# Designing a nanobody against methoxymalonate biosynthesis protein

The target is methoxymalonate biosynthesis protein from Actinomycetes, possibly a single domain of it.

Target sequence: MADDRIRNELRTFVRDRTGIETADGKDLFGQGLISSMFAMELVVYVEETFEVEIVGRDLALDNFRSIDAMATLVGRLRGDDAA

Starting nanobody, numbered sequentially like the target: QVQLVESGGGLAKPGGSLRLSCVATGTIFLIRPAGWYRQAPGKDRELVAEITYGRTTKYADSVKGRFTISRDDAKNAVYLQMSDLKSEDTAVYYCNIIVLTLESGLFYRNSYWGQGTRVTVSS

The predicted pose of the binder on its target:
């Protein structure tokens, strides 16, 4: 499943940068889990890894707050979950 | 505010080598794609090389096999290794980066250019 691969890539990236396994629904910005720099790294990582362009209102922190949020964003931008 | 400082230009003979450096300083930011452009007198600025955060590269046909772009994100630096230089490579070389910043729950994308470093290739 394309969604499974997206989540696996995201889990790996987050674990590599934070040193911990993070549940897909966990708020990555709560209680100092990640920094503003890491938040920006997530944006760039998502764009380049999944070959999507994130523009306009999609450049909102809420879209990167969790692995679930990023997977949903990627699916929408690639057309995997057509509206 | 982000500032770019290019260095490494100068005079070279045909067949020679130079290494350009571009270092970004300023507030907290992340370099997304970064590139080197050049402008010869009387000509338009042209892309020479581009590198993404994930290290995918793109080169102008005229420099393929002779120039190599790289980046060091710990230093916020982008490099252009120029080998087998030709007189046609004479130009002012500019570093361009696109950075992300985060403010009030929104990411912003901004483009910055360096002031340029001159490369002259002549016998």
């Amino acid at each position: 499943m394309a969604d499974d691969r997206i989540r696996n890539e995201l889990r790996t990236f987050v674990r590599d940068r934070t040193g911990i396994e993070t549940a897909d629904g966990k708020d990555l910005f709560g209680q100092g889990l990640i920094s503003s720099m890491f938040a920006m790294e997530l944006v760039v990582y998502v764009e380049e890894t999944f070959e999507v362009e994130i523009v306009g209102r999609d450049l909102a922190l809420d879209n990167f707050r969790s692995i679930d949020a990023m997977a949903t964003l990627v699916g929408r931008l690639r057309g995997d979950d057509a509206a | 505010q982000v500032q770019l400082v290019e260095s490494g230009g100068g005079l070279a003979k045909p067949g020679g080598s130079l290494r350009l450096s571009c270092v970004a300083t300023g507030t907290i930011f992340l370099i997304r794609p970064a590139g080197w452009y050049r402008q010869a007198p009387g000509k338009d600025r042209e892309l020479v090389a581009e590198i993404t955060y994930g290290r995918t590269t793109k080169y102008a046909d005229s420099v393929k096999g002779r120039f190599t772009i790289s980046r060091d994100d710990a230093k916020n630096a982008v490099y252009l290794q120029m080998s087998d230089l030709k007189s046609e490579d004479t130009a002012v070389y500019y570093c361009n980066i696109i950075v992300l910043t985060l403010e009030s729950g929104l990411f912003y994308r901004n483009s910055y250019w360096g002031q340029g470093t001159r490369v002259t290739v002549s016998s």

Every structure here, and every gain, loss or tie in affinity, is computed rather than measured.

## CDR3 and the loop around target Leu59

Step 1. Introducing Leu106Arg/Tyr108His into the binder increases its predicted affinity. Leu106 rests against target Ala60, whereas Arg106 hydrogen-bonds to the backbone of target Gly56. Position 108 has no lasting contact with either side chain. The new bond may help, but the paired mutations share the credit, and both are carried forward.

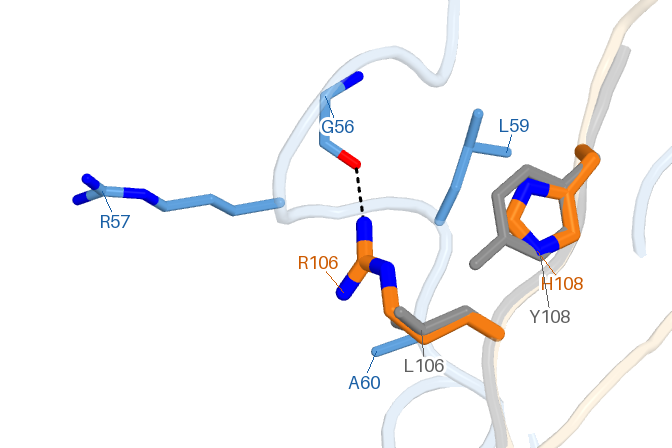
Leu106Arg/Tyr108His near target Gly56, Arg57, Leu59 and Ala60, with old side chains gray, new ones orange and target residues blue. Each close-up shows one of several predicted models, with close polar atoms joined by dashes; the text counts only contacts that most of the models share.

Step 2. Per the model, Phe107Ile probably lowers affinity. The binder's Phe107 nestles among target Ala39, Met40, Val43, Leu59, Ala60, Leu61 and Phe64, and its backbone hydrogen-bonds to that of Leu59. Isoleucine keeps this bond but touches only Val43, Leu59 and Phe64, and binder Leu102 loses target Met40. A smaller, branched side chain apparently cannot fill this hydrophobic pocket, so Phe107 stays.

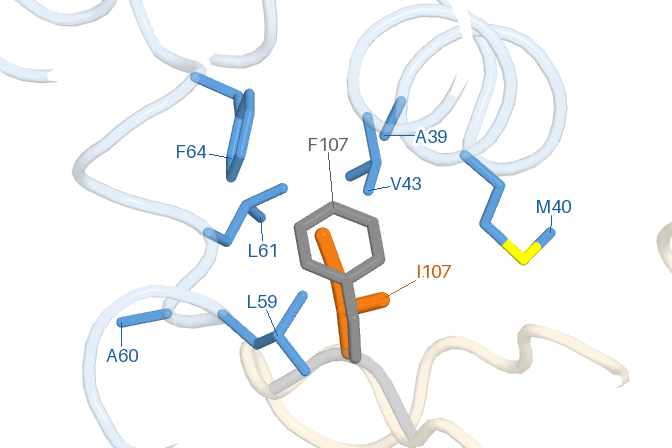
Phe107Ile among target Ala39, Met40, Val43, Leu59, Ala60, Leu61 and Phe64.

## CDR2 and the CDR3 tip

Step 3. In a word, the prediction for Tyr53Arg/Arg106Tyr is worse. Arg53 still touches target Val44 and trades a backbone hydrogen bond to target Glu48 for a salt bridge. Tyr106 gives up target Gly56 to lie against Arg57, Leu59 and Ala60. Binder Leu30, Gly54 and Leu102 lose their contacts with target Met37, Glu48 and Ser36, respectively. These scattered losses may outweigh the gains, and the pair is dropped.

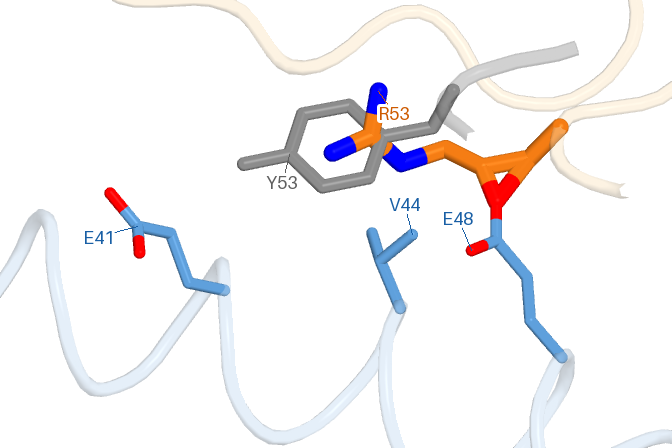
Tyr53Arg beside target Glu41, Val44 and Glu48.

Step 4. Thr52Asn gives a looser predicted binder than the best design so far. Threonine only grazes target Glu48, while asparagine sits against it. That extra contact does not explain the decline, and Thr52 stays.

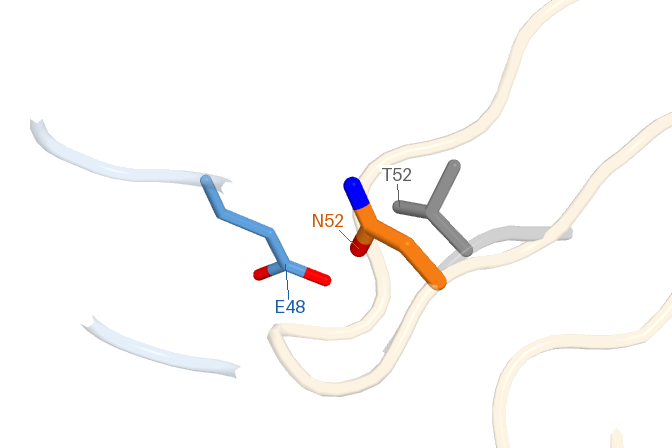
Thr52Asn beside target Glu48.

Step 5. Introducing Phe29Ser/Gly105Leu decreases predicted affinity. Phe29 brushes target Met37 and Met40, and Ser29 settles against Met40. Leu105 keeps glycine's backbone hydrogen bond with target Leu61 and adds packing there. Binder Arg32 and Tyr53 gain contacts with target Glu48, and Tyr53 also bonds to target Arg17, though binder Leu102 loses Met40. These mostly favorable changes leave the result unexplained. Perhaps the loop needs glycine's flexibility, but neither mutation is isolated, and neither is kept.

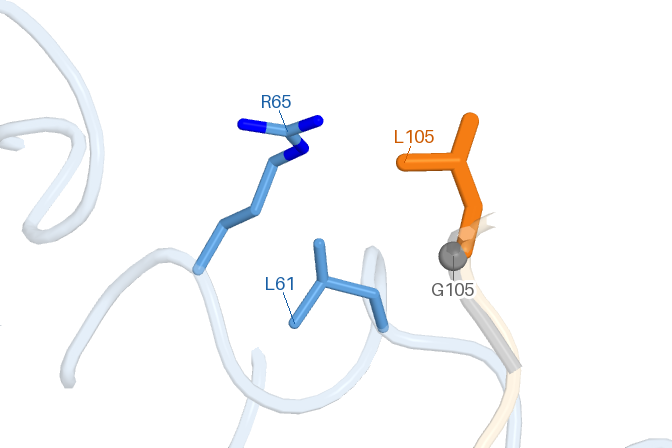
Gly105Leu near target Leu61 and Arg65.

Step 6. Per the model, Tyr53Val/Arg106Trp probably weakens binding. Val53 retains target Val44 but not the bond to Glu48, and Trp106 exchanges the bond to target Gly56 for packing on Arg57, Leu59 and Ala60. Binder Arg32 gains a salt bridge to Glu48, but binder Gly54 loses its bond there, and Leu102 leaves target Ser36 and Met40. As in step 3, a ring at 106 coincides with lost contacts nearby, though position 53 could equally be responsible. The pair is discarded.

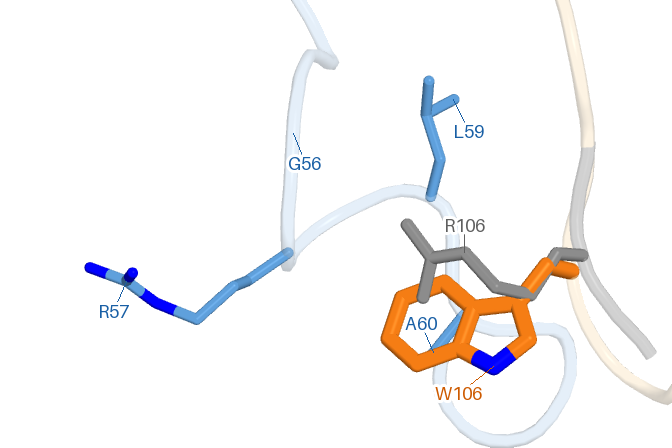
Arg106Trp near target Gly56, Arg57, Leu59 and Ala60.

## The pocket around binder position 107

Step 7. Summed up briefly, the prediction for Phe107Met is far worse. The model cannot place this variant reliably, so there are no new contacts to read. Methionine is hydrophobic but flexible, and probably a poor substitute for a broad, rigid ring. Phe107 stays.

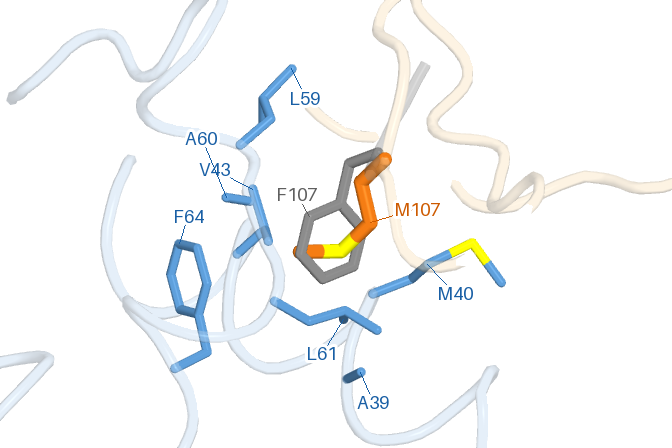
Phe107Met with target Ala39, Met40, Val43, Leu59, Ala60, Leu61 and Phe64.

Step 8. Phe107Tyr yields a looser predicted binder than the best design so far. Tyrosine preserves most pocket contacts and adds a hydrogen bond to the backbone of target Ala39, but loses Ala60. Binder Phe29 and Arg32 gain packing, while Leu30 and Leu102 lose target Met37 and Ser36, respectively. Burying a hydroxyl costs it its water and takes up room, which the new bond may not repay. The mutation is dropped.

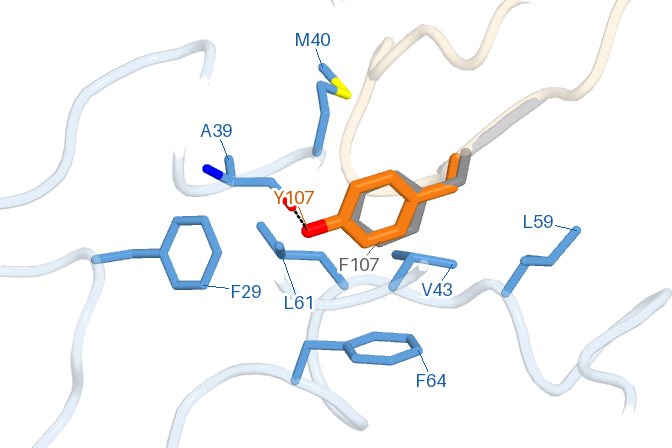
Phe107Tyr among the target's Phe29, Ala39, Met40, Val43, Leu59, Leu61 and Phe64.

## The helix bearing target Val44

Step 9. Introducing Tyr53Glu reduces predicted affinity. Tyrosine's contacts with target Val44 and Glu48 vanish, and glutamate finds no stable partner. Binder Phe29 gains target Met40, but Leu30 loses Met37 and Gly54 loses Glu48. This helix carries Glu41, Glu47 and Glu48, so repulsion plausibly compounds the loss of the ring. Tyr53 stays.

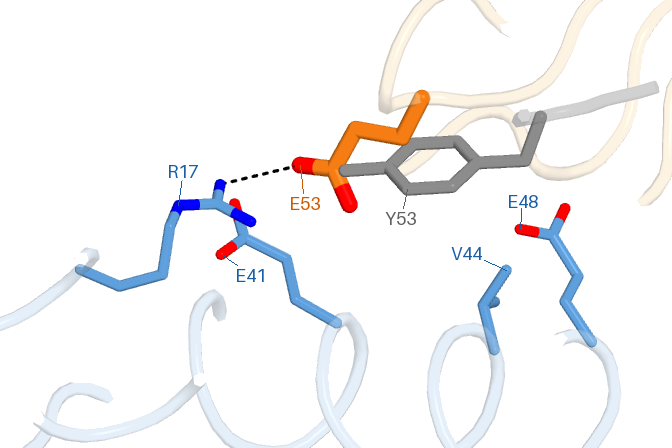
Tyr53Glu near target Arg17, Glu41, Val44 and Glu48.

Step 10. Per the model, Arg32Asn probably boosts affinity by a large margin. Asparagine keeps the contact with target Val44 but gives up arginine's salt bridge to Glu47. Binder Tyr53 now lies against target Glu41, while Gly54 loses Glu48 and Leu102 loses Met40. The contacts alone do not explain so large a gain. Exposed salt bridges are often worth little, and a compact, neutral residue may let the binder seat better. Asn32 is carried forward.

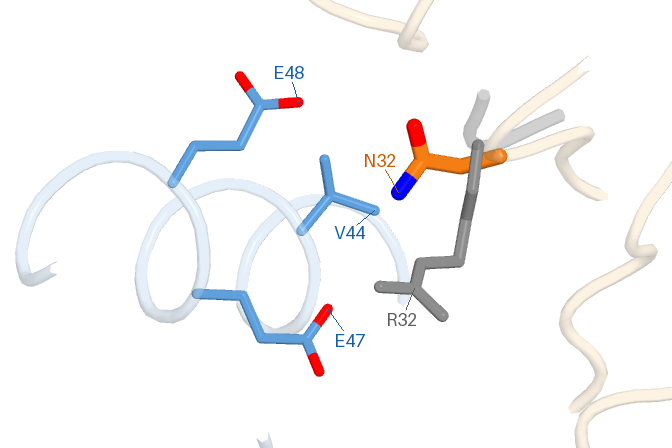
Arg32Asn near target Val44, Glu47 and Glu48.

Step 11. Put briefly, the prediction for Phe29Trp/Asn32Met is far worse. Trp29 touches target Met40 and Met32 touches target Val44, just as their predecessors do, but binder Leu30 loses Val44. Added bulk on either side may displace Leu30. That would fit a preference for a short residue at 32, although Trp29 could be the cause. Both are dropped.

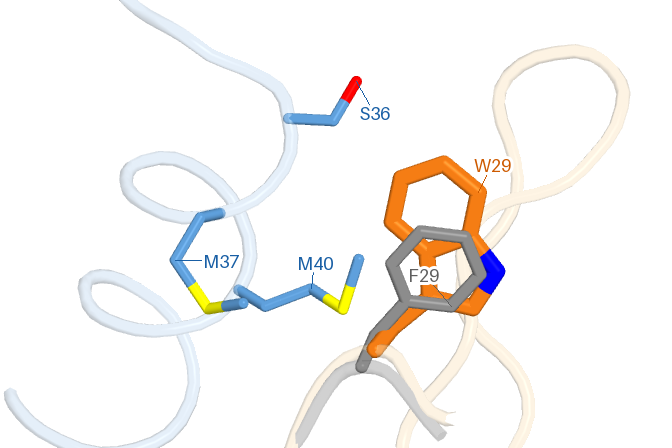
Phe29Trp near target Ser36, Met37 and Met40.

Step 12. Leu30Tyr/Gly105Pro gives a much looser predicted binder than the best design so far. Leu30 spans target Met37, Met40, Glu41 and Val44, and tyrosine misses Met37. Pro105 retains the backbone bond with target Leu61. Binder Leu102 and Arg109 gain packing, but Asn32 loses target Val44 and Tyr53 loses its packing and hydrogen bond with Glu41. The larger ring may push its neighbors off the helix, or proline may constrain CDR3. Neither is kept.

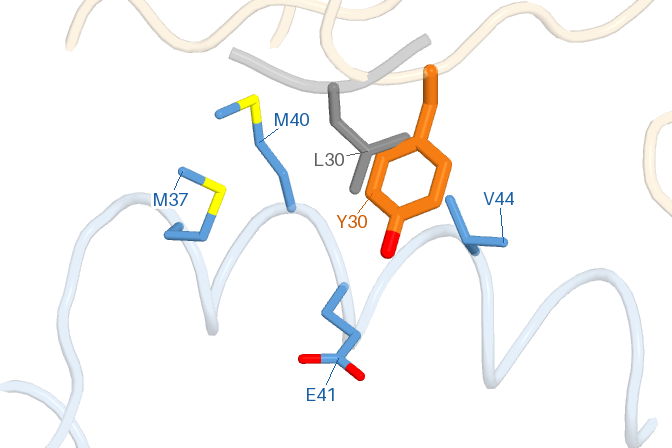
Leu30Tyr against target Met37, Met40, Glu41 and Val44.

Step 13. Introducing Tyr53Trp/Arg106Leu lowers predicted affinity. Trp53 still covers target Glu41 and Val44, but loses Met37 and the hydrogen bond to Glu41, while it and binder Gly54 make backbone bonds to target Glu48. Leu106 swaps the Gly56 bond for packing on target Leu59 and Ala60. Binder Leu30, Leu102 and Phe107 lose target Met37, Ser36 and Ala60, respectively. Tryptophan may fit the helix less well than tyrosine, though it is not tested alone. The pair is dropped.

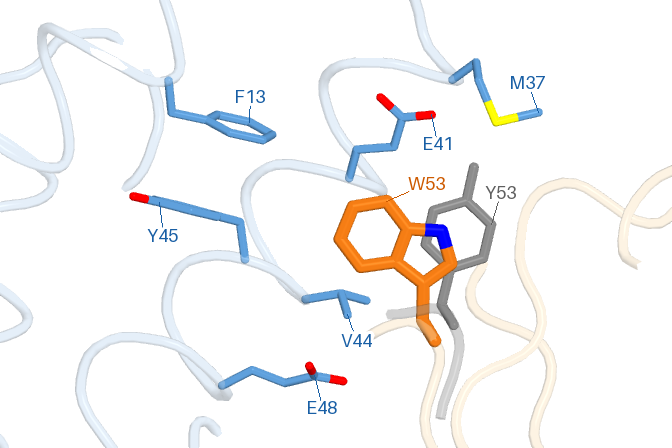
Tyr53Trp near target Phe13, Met37, Glu41, Val44, Tyr45 and Glu48.

## The rim and core of the interface

Step 14. Per the model, Thr27Gly/Glu103Asp probably raises affinity. Neither position holds a contact with the target before or after, so contacts offer no explanation. An effect on the shapes of CDR1 or CDR3 is conceivable. Both mutations are carried forward.

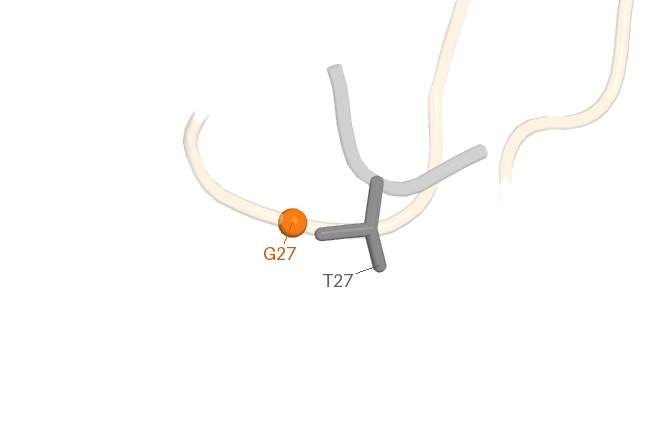
Thr27Gly, with no target residue close enough to draw.

Step 15. In a word, the prediction for Thr56Arg is neutral. Threonine has no lasting contact, and arginine reaches target Glu48 to form a salt bridge. At the edge of an interface, water probably competes well for both charges. Thr56 stays.

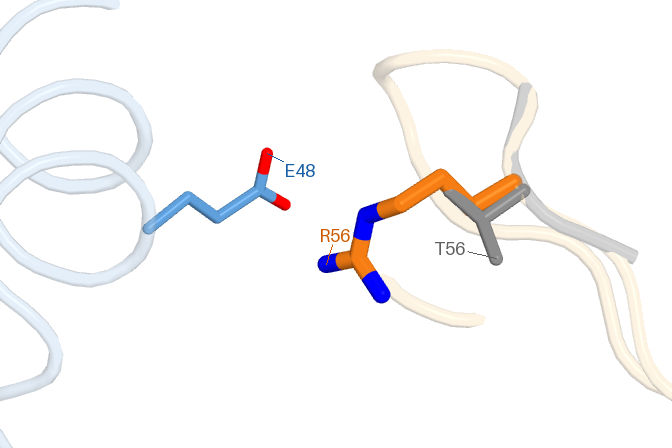
Thr56Arg beside target Glu48.

Step 16. Tyr53Ser/Phe107Arg produces a far looser predicted binder than the best design so far, with no reliable placement on the target. Serine removes the ring that covers target Glu41 and Val44, and arginine offers a charge to a hydrophobic pocket. Either could be damaging, and both are discarded.

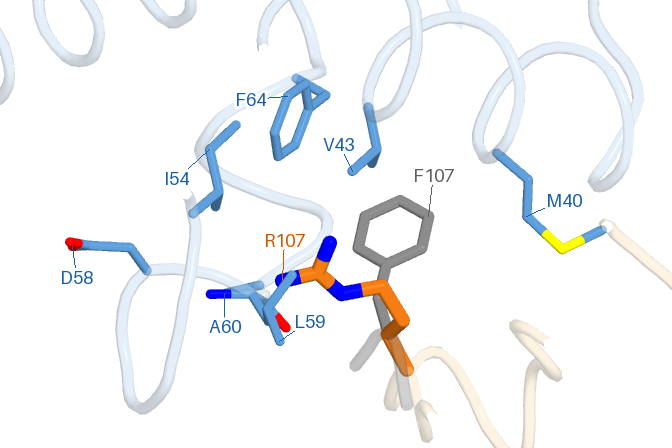
Phe107Arg laid onto the earlier design's pose, with target Met40, Val43, Ile54, Asp58, Leu59, Ala60 and Phe64.

Step 17. Introducing Ser104Gly leaves predicted affinity essentially unchanged. Neither residue engages the target, and the loop seems to tolerate the added flexibility. Ser104 stays.

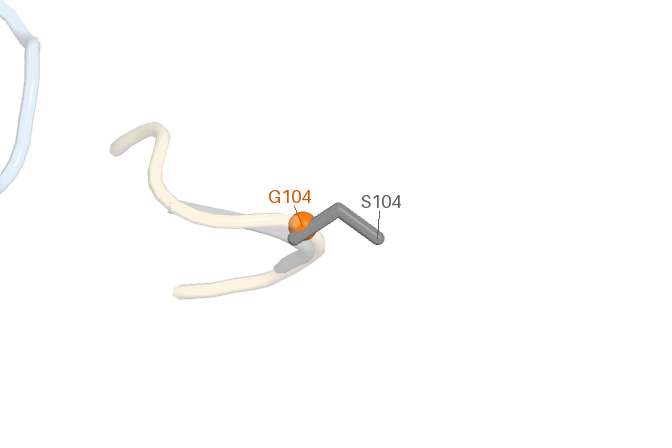
Ser104Gly, with no target residue close enough to draw.

Step 18. Per the model, Ser104Gly/Arg106Leu probably makes little difference to affinity. Position 104 remains out of contact, and Leu106 replaces the bond to target Gly56 with packing on Ala60. Since Ser104Gly alone is neutral, arginine and leucine appear roughly interchangeable here. This weakens the case for that bond in step 1 and points toward Trp53 in step 13. The pair is not adopted.

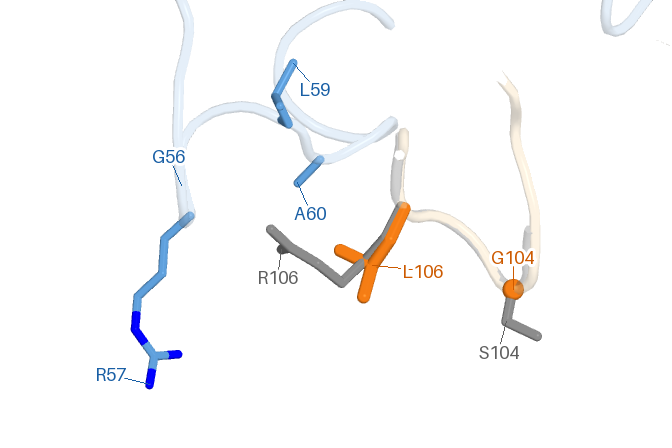
Ser104Gly/Arg106Leu near target Gly56, Arg57, Leu59 and Ala60.

Step 19. The one-word prediction for Thr56Arg/His108Tyr is neutral. Neither position holds a target contact before or after, so the salt bridge of step 15 does not recur. His108 also seems dispensable in this background, leaving the gain in step 1 without a clear single cause. Neither mutation is kept.

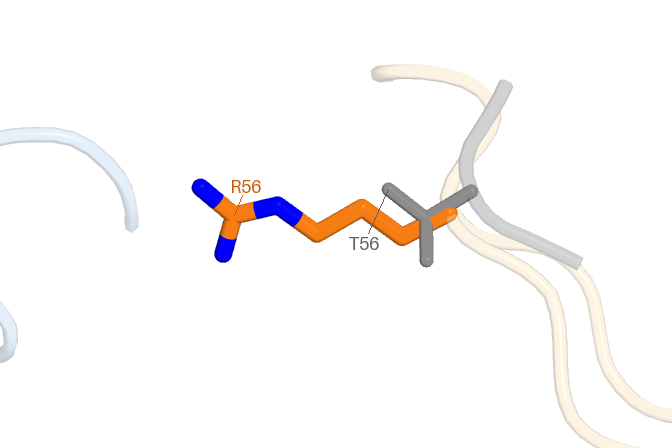
Thr56Arg, with no target residue close enough to draw.

## The whole complex

The best design overall comes from step 14 and carries Thr27Gly/Arg32Asn/Glu103Asp/Leu106Arg/Tyr108His. Its interface is modelled with confidence, and it is predicted to bind far better than the starting nanobody.

Final sequence: QVQLVESGGGLAKPGGSLRLSCVATGGIFLINPAGWYRQAPGKDRELVAEITYGRTTKYADSVKGRFTISRDDAKNAVYLQMSDLKSEDTAVYYCNIIVLTLDSGRFHRNSYWGQGTRVTVSS

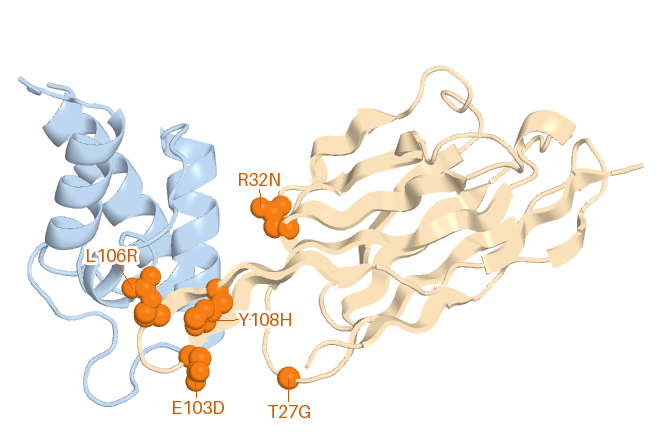
The final complex, with the target pale blue, the binder pale orange and side chains that differ from the start as orange spheres.

## What this target wants from a binder

The predictions favor phenylalanine at binder position 107, filling the pocket around target Met40, Val43, Leu59 and Phe64. Smaller, more flexible and more polar replacements all fare worse. Around it, binder Leu100 and Leu102 supply hydrophobic packing, Gly105 bonds to the backbone of target Leu61, and Arg109 engages target Glu47 and Ile54. Of these, only Gly105 is varied, and never alone.

Along the helix bearing target Val44, the predictions favor a short, neutral asparagine at binder position 32, the clearest single gain. They also favor keeping Leu30 and Tyr53 against target Glu41 and Val44, though much of that evidence comes from paired mutations. Binder position 106 accepts arginine or leucine, while 56, 104 and 108 appear tolerant. Gly27 and Asp103 help as a pair, for reasons the contacts do not show.

The predictions argue against an acidic residue at 53 and, more tentatively, against extra bulk in CDR1 or replacing Gly105. They give no reward for chasing salt bridges to target Glu48, and suggest that a close fit on the hydrophobic surface matters more than added charge pairs.